# Questions for a Binder on the Active-Site Face of Thioredoxin

What does a small protein meet when it settles on this face of bacterial thioredoxin? It finds a mostly greasy patch beside the active-site cysteines, with an exposed tryptophan, several prolines and isoleucines, and a few charged side chains at the rim. Thioredoxin is the enzyme that uses a pair of cysteines to reduce disulfide bonds in other proteins. Every structure and every verdict below is computed; none of it has been measured.

The target, thioredoxin: MAIQINETNFEKEVINSDVPVLVDFWAPWCAPCKTLGPVMDTLHDKLKGKAKVCKVNVDENPDLANRFGIRGIPTVISFNQGKTTETIVGVSNESAYLNALNLN

The binder at the start, a 63-residue minibinder: GEEEEFSEEFELRQKPDGKLEPIEVKFFVEIDGKEKEISKKEYEELAKNNPDKKLFAEFEPIQ

Predicted starting complex, target first:
């Protein structure tokens, strides 16, 4: 299952990660976000050891959402060695997320 | 003709302090790199029937 993120674990799980990270910004009221959620959970389990998938609820974590300028959701941001590499606004497919992790 | 779909679409957001507030949300699909505003109903239909469409919702951030 994907890693639930808040201010207390964001640095450890995302910035200081040894592997590339996808961060899924979502909210409970966002229907496509909820459809994407299980896809992200599956992707996390499938890529264990090669990449991590994390989720940020923007309603619970407004400072993180503001830090990354999140205005549309779902938004998936890839990180490598603590730096953003790609931002994908709107629902996409697994191939796009793997490309964002540089795993294709 | 273009038809603008006005939406008085409000969602309930639970803030970190636990309080619920209504927020205005606008729904979009991106086609050929261009965003098109759509109704909540069309958004929900597309999410159900075409899950790979680039669907997103815009919202006002918490200040």
């Amino acid at each position: 299952m994907a890693i639930q993120i808040n201010e207390t674990n964001f640095e450890k799980e995302v910035i200081n990660s040894d592997v590339p990270v996808l961060v899924d910004f979502w909210a409970p009221w966002c229907a496509p976000c909820k459809t994407l959620g299980p896809v992200m959970d599956t992707l996390h389990d499938k890529l264990k050891g090669k990449a991590k998938v994390c989720k940020v609820n923007v309603d619970e974590n407004p400072d993180l959402a503001n830090r990354f300028g999140i205005r549309g959701i779902p938004t998936v941001i890839s990180f490598n060695q603590g730096k953003t590499t790609e931002t994908i606004v709107g629902v996409s497919n697994e191939s796009a997320y793997l490309n964002a992790l540089n795993l294709n | 003709g273009e038809e603008e779909e006005f939406s008085e679409e409000f969602e309930l957001r639970q803030k970190p302090d636990g309080k619920l507030e209504p927020i205005e949300v606008k729904f979009f699909v991106e086609i050929d790199g261009k965003e098109k505003e759509i109704s909540k109903k069309e958004y929900e239909e597309l999410a159900k029937n075409n899950p790979d469409k680039k669907l997103f919702a815009e919202f006002e951030p918490i200040q």

On the target, Trp29 is the centrepiece, with Cys30, Ala31 and Pro32 on one side and Ile70 to Ile73 on another. Asp59 and Glu60 supply negative charge, Arg71 supplies positive charge, and Val89 to Val91 form a further edge. The binder lays its strands across this patch and leans one helix against Pro32. Its fourth strand also pairs, backbone to backbone, with target residues Arg71, Ile73 and Val91. This design is the first incumbent, and each mutant is judged against the incumbent of its moment.

## The strands over Trp29

What happens if binder residue 11, on the first strand, changes from an acid to an aromatic ring, Glu11Tyr? The swap is predicted to be deleterious. In the incumbent, Glu11 rests against the target's Trp29; for Tyr11 the model gives no placement it can trust, so the new contacts cannot be read. Perhaps the negative charge matters here, though no positively charged partner shows up in the contacts. The incumbent stays.

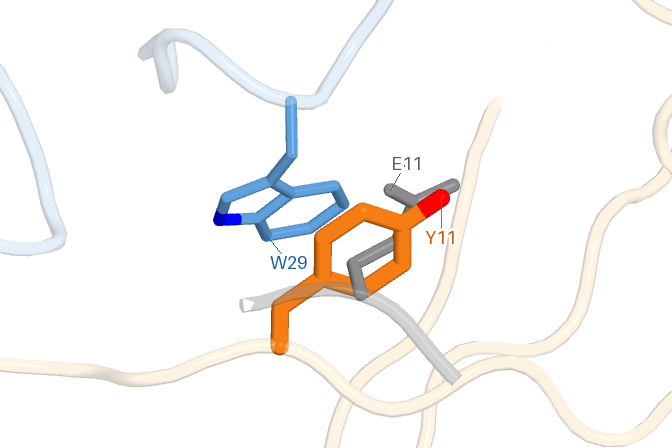
Close-up of the Glu11Tyr swap, with the old side chain in gray, the new one in orange and target residue Trp29 in blue. Throughout, dashed lines are the polar contacts of just the one model drawn; the description keeps to bonds found in a majority of the models.

Suppose the same swap comes with three more, on the first, second and fourth strands: Glu11Tyr/Gln14His/Val25Tyr/Glu58Lys? This mutant is predicted to be strongly deleterious. Before the change, Glu11 and Val25 both lie on Trp29, Gln14 grazes Asp59, and Glu58 lightly meets Arg71 and Gly72. Afterward the binding pose is too uncertain to interpret. Lys58 would put a positive charge near the target's Arg71, which may repel it, but four swaps arrive together and the blame cannot be divided. The incumbent is unchanged.

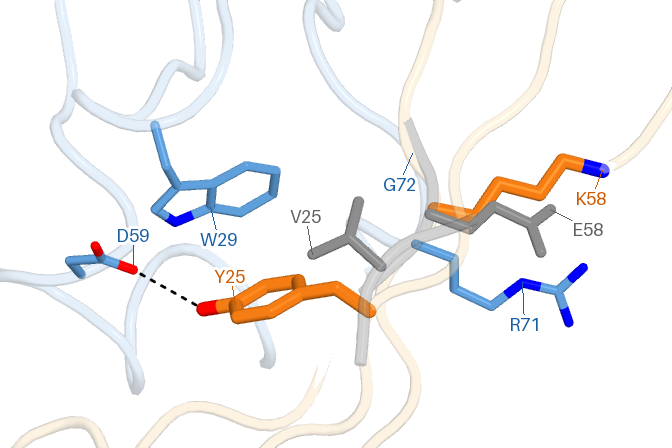
Close-up of the Val25Tyr and Glu58Lys swaps, with target residues Trp29, Asp59, Arg71 and Gly72.

## The loop and strand beside Pro32

Now take a group that reaches the helix and the loop leading into the fourth strand: Glu11Arg/Tyr43Leu/Lys54Ile/Leu55Asn. What should we expect? The prediction is strongly deleterious. In the incumbent, Tyr43 and Leu55 both press on the target's Pro32, Leu55 also pairs through its backbone with Val91, and Lys54 brushes Val89, Gly90 and Val91. None of the new side chains is placed reliably. Asn55 is polar where Leu55 was greasy, which may suit Pro32 poorly, yet nothing here separates that swap from the other three. The design is not carried forward.

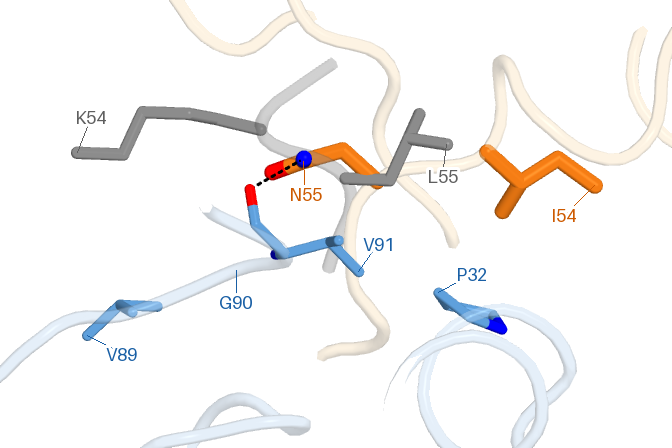
Close-up of the Leu55Asn and Lys54Ile swaps, with target residues Pro32, Val89, Gly90 and Val91.

Would a gentler change at residue 55 fare differently, in the company of Glu11His/Leu12Phe/Lys54Asn/Leu55Ile? It does not: this mutant too is predicted to be strongly deleterious. The contacts at stake are Glu11 on Trp29, a light touch from Leu12 on the same tryptophan, Lys54 near Val89 to Val91, and Leu55 on Pro32 with its backbone pairing to Val91. Since Ile55 is as greasy as Leu55, polarity at that position cannot be the explanation this time. The contacts do not say which swap does the harm, and the incumbent holds.

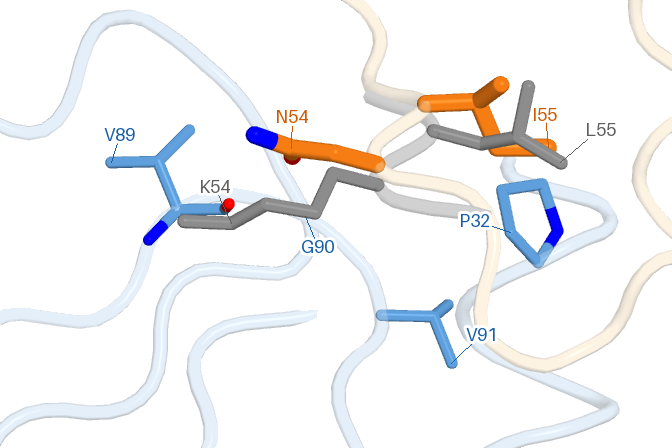
Close-up of the Leu55Ile and Lys54Asn swaps, with target residues Pro32, Val89, Gly90 and Val91.

## Rim and centre of the sheet

What does a positive charge do at the rim, in Gln14Lys on the first strand? The swap is predicted to be neutral. Gln14 has only a slight contact with the target's Asp59, and Lys14 has the same. Opposite charges attract, so a gain might have been imagined, but a contact this light probably leaves little to win or lose. The incumbent keeps Gln14.

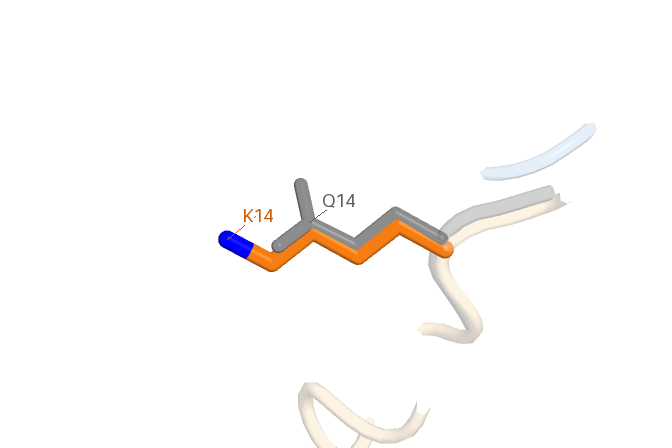
Close-up of the Gln14Lys swap, where no target residue is close enough to be drawn.

How much can one extra carbon matter? Consider Val25Ile, on the second strand. The prediction is strongly deleterious. Val25 sits on Trp29 in the incumbent, while the model cannot settle where Ile25 and its surroundings go. Both side chains are greasy, so size is the likelier difference: there may be no room for more bulk. Val25 remains.

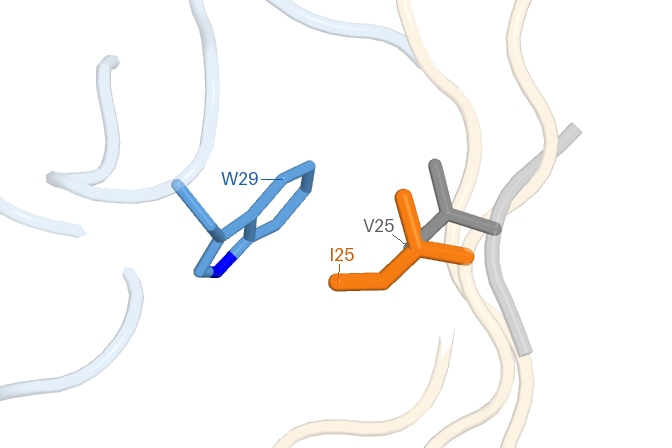
Close-up of the Val25Ile swap, with target residue Trp29.

Next, a group centred on the fourth strand: Glu11Ile/Ala57Ile/Phe59Gln/Pro61Leu. Does the patch accept it? The mutant is predicted to be deleterious. The incumbent has a lot invested here. Phe59 covers Trp29, Val58, Ile70, Arg71 and Ile73 and pairs through its backbone with Arg71; Ala57 lies on Trp29 and pairs with Ile73; Pro61 only grazes Asn66. After the change, no trustworthy pose remains. Gln59 sets a polar group against a largely greasy surface, a plausible cost, but it shares the result with three other swaps. Nothing is carried forward.

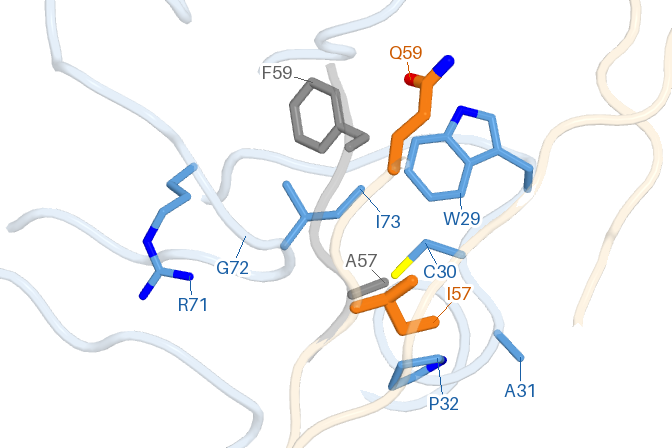
Close-up of the Ala57Ile and Phe59Gln swaps, with target residues Trp29, Cys30, Ala31, Pro32, Arg71, Gly72 and Ile73.

What if residue 11 has its charge reversed, with nothing else altered: Glu11Arg? This single swap is predicted to be deleterious. Glu11's contact with Trp29 is again replaced by an arrangement too uncertain to read. Tyr11 and Arg11 differ in shape and polarity but share one thing, the loss of the negative charge, so that charge may be what the position needs. Glu11 stays.

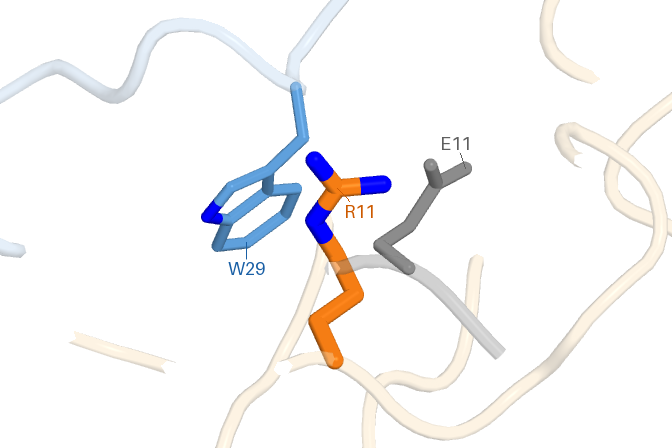
Close-up of the Glu11Arg swap, with target residue Trp29.

And residue 25, if it receives a longer, more flexible greasy chain, Val25Met? Strongly deleterious, says the prediction. Val25 loses its well-defined place on Trp29, and Met25 gets no dependable one in return. Ile25 and Met25 are both larger than valine, so the same inference serves for both: the space above Trp29 seems tight at this point. The incumbent is still the starting design.

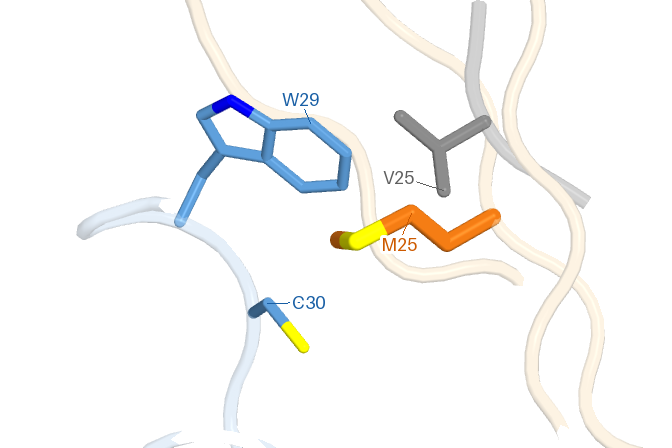
Close-up of the Val25Met swap, with target residues Trp29 and Cys30.

## The middle of the fourth strand

What becomes of the broad contact made by Phe59 if the ring gives way to a flexible chain, Phe59Met? The swap is predicted to be beneficial, and Met59 joins the incumbent. The contacts make this a puzzle. Phe59 touched five target residues and paired with Arg71, whereas Met59 is seen only on Trp29, and Ile62 lets go of Pro62 and Asn66. Elsewhere, Arg13 forms a salt bridge with Asp59, Phe27 reaches Pro32 and Tyr43 reaches Ala31. The new charge pairing may help, but the contacts alone do not account for the gain.

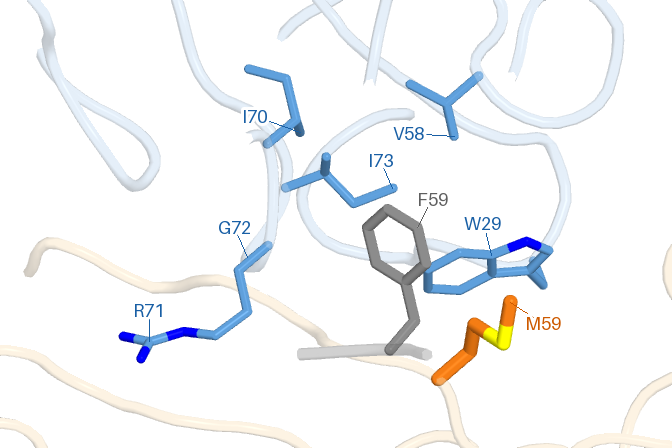
Close-up of the Phe59Met swap, with target residues Trp29, Val58, Ile70, Arg71, Gly72 and Ile73.

With Met59 in place, what does a longer, polar side chain do two residues earlier, in Ala57Gln? The mutant is predicted to be strongly deleterious. In this incumbent, Ala57 nestles against Cys30 and Pro32 while its backbone pairs with Ile73; Gln57 comes back without a reliable pose. A longer side chain may be crowded in this particular setting. Ala57 is kept.

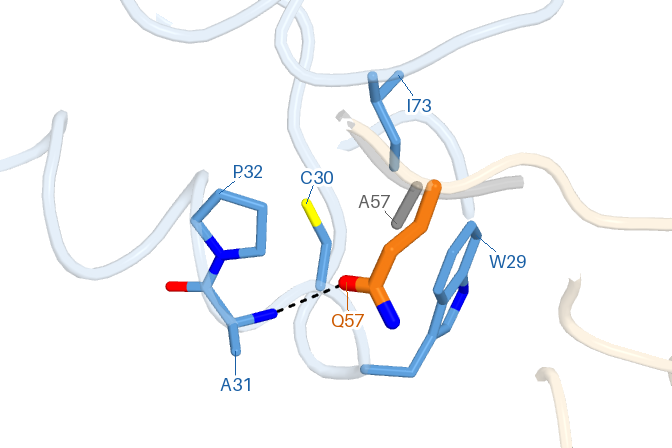
Close-up of the Ala57Gln swap, with target residues Trp29, Cys30, Ala31, Pro32 and Ile73.

## The helix and the strand next to it

Move to the helix. What if the ring at residue 43 is exchanged for a slimmer chain, Tyr43Met? The prediction is beneficial, and Met43 is carried forward alongside Met59. Tyr43 touched Ala31 and Pro32, and Met43 touches only Pro32. Its neighbour Ala47 now reaches both of those residues, and its backbone hydrogen-bonds to Thr35. Phe27 and Ala57 lose their contact with Pro32, and Glu58 loses Arg71. One inference is that a slimmer residue 43 lets the helix sit closer.

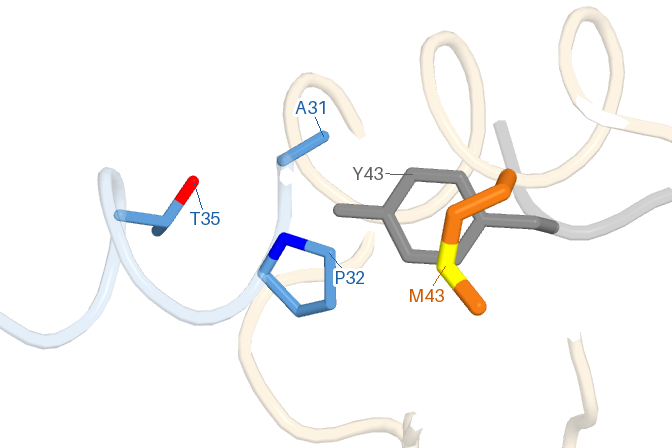
Close-up of the Tyr43Met swap, with target residues Ala31, Pro32 and Thr35.

What if four swaps now arrive together, one of them seen before: Gln14Lys/Lys15Leu/Ala57Gln/Met59Trp? The combination is predicted to be beneficial, and all four join the incumbent. Lys14 and Leu15 still make only light contact at Asp59, and Lys14 also at Glu60. Gln57 leaves Trp29 for Cys30 and Pro32, its side chain hydrogen-bonds to the backbone of Ala31, and its own backbone still pairs with Ile73. Trp59 spreads over Trp29, Val58, Ile70, Arg71 and Ile73, though the backbone pairing with Arg71 is no longer seen, and Ala47 loses Pro32. A large aromatic face may suit this greasy patch, but no single swap can claim the gain. Ala57Gln failed by itself when residue 43 was still tyrosine and the other three swaps were absent, so its effect appears to depend on its surroundings.

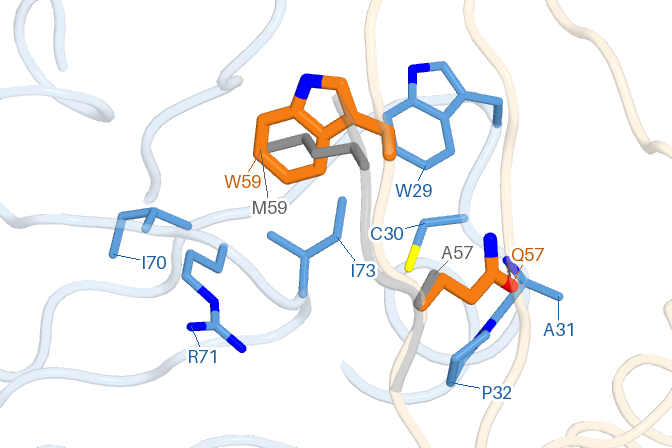
Close-up of the Met59Trp and Ala57Gln swaps, with target residues Trp29, Cys30, Ala31, Pro32, Ile70, Arg71 and Ile73.

Does the new lysine at the rim carry weight? Reverse it alone, Lys14Gln. The swap is predicted to be neutral. Lys14 lightly touched Asp59 and Glu60, and Gln14 lightly touches Asp59. The salt bridge between Glu58 and Arg71 also disappears from the predicted contacts, yet the verdict does not move. Residue 14 probably sits too far out for its charge to count. Lys14 remains.

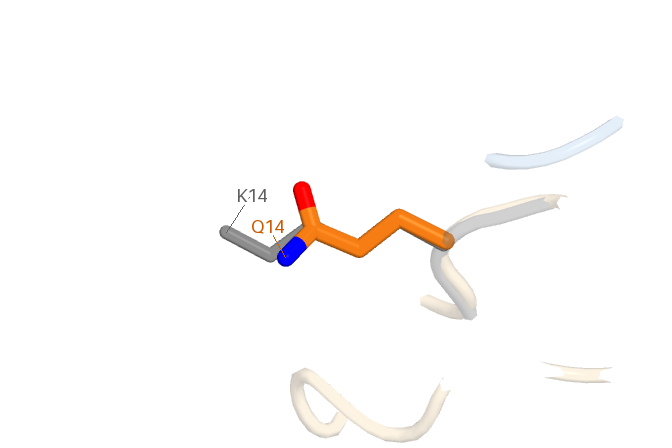
Close-up of the Lys14Gln swap, where no target residue is close enough to be drawn.

Must the aromatic residue at 59 be tryptophan? Try Trp59Tyr. Here, too, the prediction is neutral. Tyr59 keeps Trp29, Val58, Arg71 and Ile73, gives up Ile70 and regains the backbone pairing with Arg71. Both side chains are aromatic, which may be why they serve about equally well. Trp59 keeps its place.

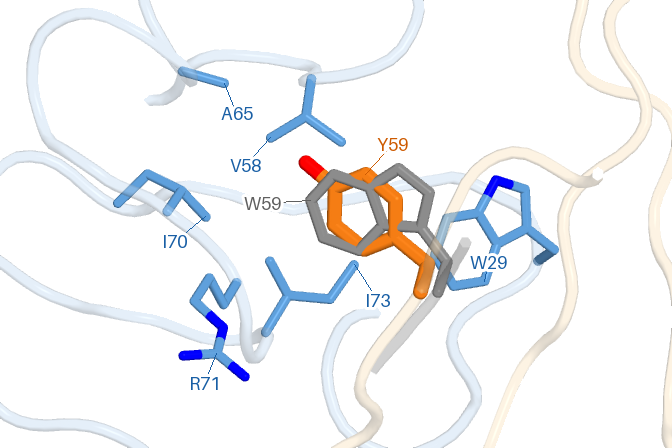
Close-up of the Trp59Tyr swap, with target residues Trp29, Val58, Ala65, Ile70, Arg71 and Ile73.

## Around Gly90 and back to the helix

Can the loop beside Gly90 take larger rings, in Glu11Pro/Lys53Arg/Lys54Tyr/Leu55Phe? The mutant is predicted to be strongly deleterious. At stake are Glu11 on Trp29, Lys53 lightly at Val91, Lys54 against Gly90, and Leu55 on Pro32 with its backbone paired to Val91. The mutant's own pose cannot be trusted. Tyr54 and Phe55 may be too bulky here, but Glu11 changes as well, and the swaps are not separated. The incumbent stands.

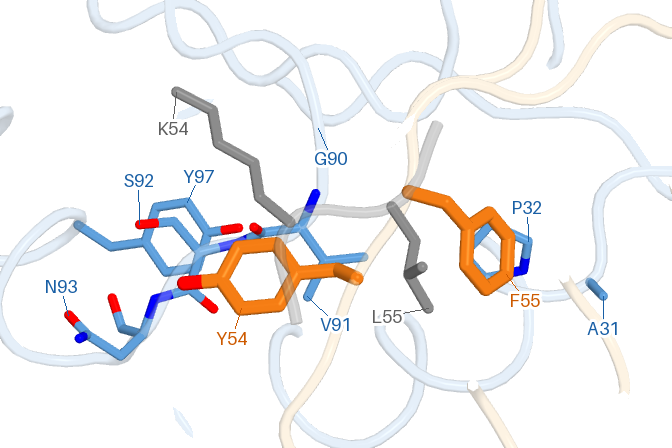
Close-up of the Lys54Tyr and Leu55Phe swaps, with the mutant laid onto the earlier design's pose and target residues Ala31, Pro32, Gly90, Val91, Ser92, Asn93 and Tyr97.

If tyrosine returns to the helix, Met43Tyr, does the new setting welcome it? The swap is predicted to be deleterious. Tyr43 regains Ala31 and keeps Pro32, Arg13's side chain hydrogen-bonds to the backbone of Val58, and Gln57 touches Trp29. In exchange, Ala47 loses both Ala31 and its backbone hydrogen bond to Thr35, and Lys54 loses Gly90. The bulkier ring may hold the helix away. Met43 stays.

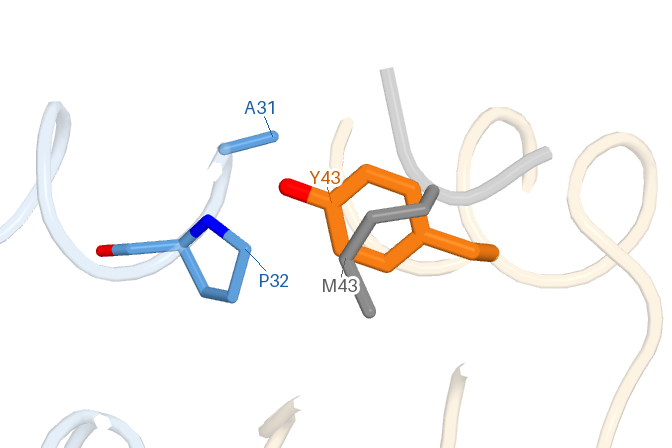
Close-up of the Met43Tyr swap, with target residues Ala31 and Pro32.

## The complex as a whole

The overall best is therefore the incumbent carrying Gln14Lys, Lys15Leu, Tyr43Met, Ala57Gln and Phe59Trp relative to the start. It is predicted to be far better than the starting design, with a confidently modelled interface.

The best design: GEEEEFSEEFELRKLPDGKLEPIEVKFFVEIDGKEKEISKKEMEELAKNNPDKKLFQEWEPIQ

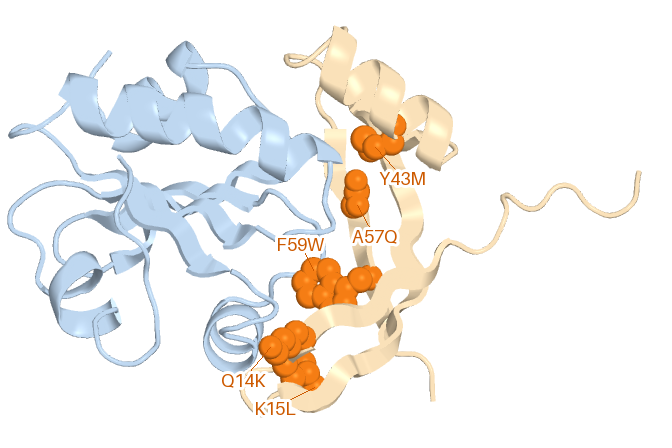
The whole final complex, with the target in pale blue, the binder in pale orange and the side chains that differ from the start as orange spheres.

## What this target wants from a binder

Over Trp29, the predictions favor a compact, greasy residue at 25: valine holds, while isoleucine and methionine each fail alone. They also favor glutamate at 11. Tyrosine and arginine fail there singly; histidine, isoleucine and proline appear only in losing groups, so the case against them is weaker.

At 59, the predictions favor a large side chain that can cover the greasy patch. Methionine improves on phenylalanine, tryptophan arrives within a winning group, and tyrosine matches it. Glutamine appears only in a losing group. At 57, glutamine can reach the backbone of Ala31, but it is favored only in the later setting.

On the helix, slim methionine at 43 is favored over tyrosine in both directions of the swap, and both times Ala47's hold on the target goes with it. Leucine at 55, with its contact to Pro32 and its backbone pairing to Val91, looks worth keeping, as does lysine at 54, although their replacements were never tested alone.

Charge at the rim is a subtler matter. Arg13 facing Asp59 and Glu58 facing Arg71 are sensible pairings, but the second can vanish from the model without changing the verdict, and residue 14 accepts glutamine or lysine alike. What the predictions advise against most clearly is added bulk at 25, loss of the acid at 11 and a ring at 43.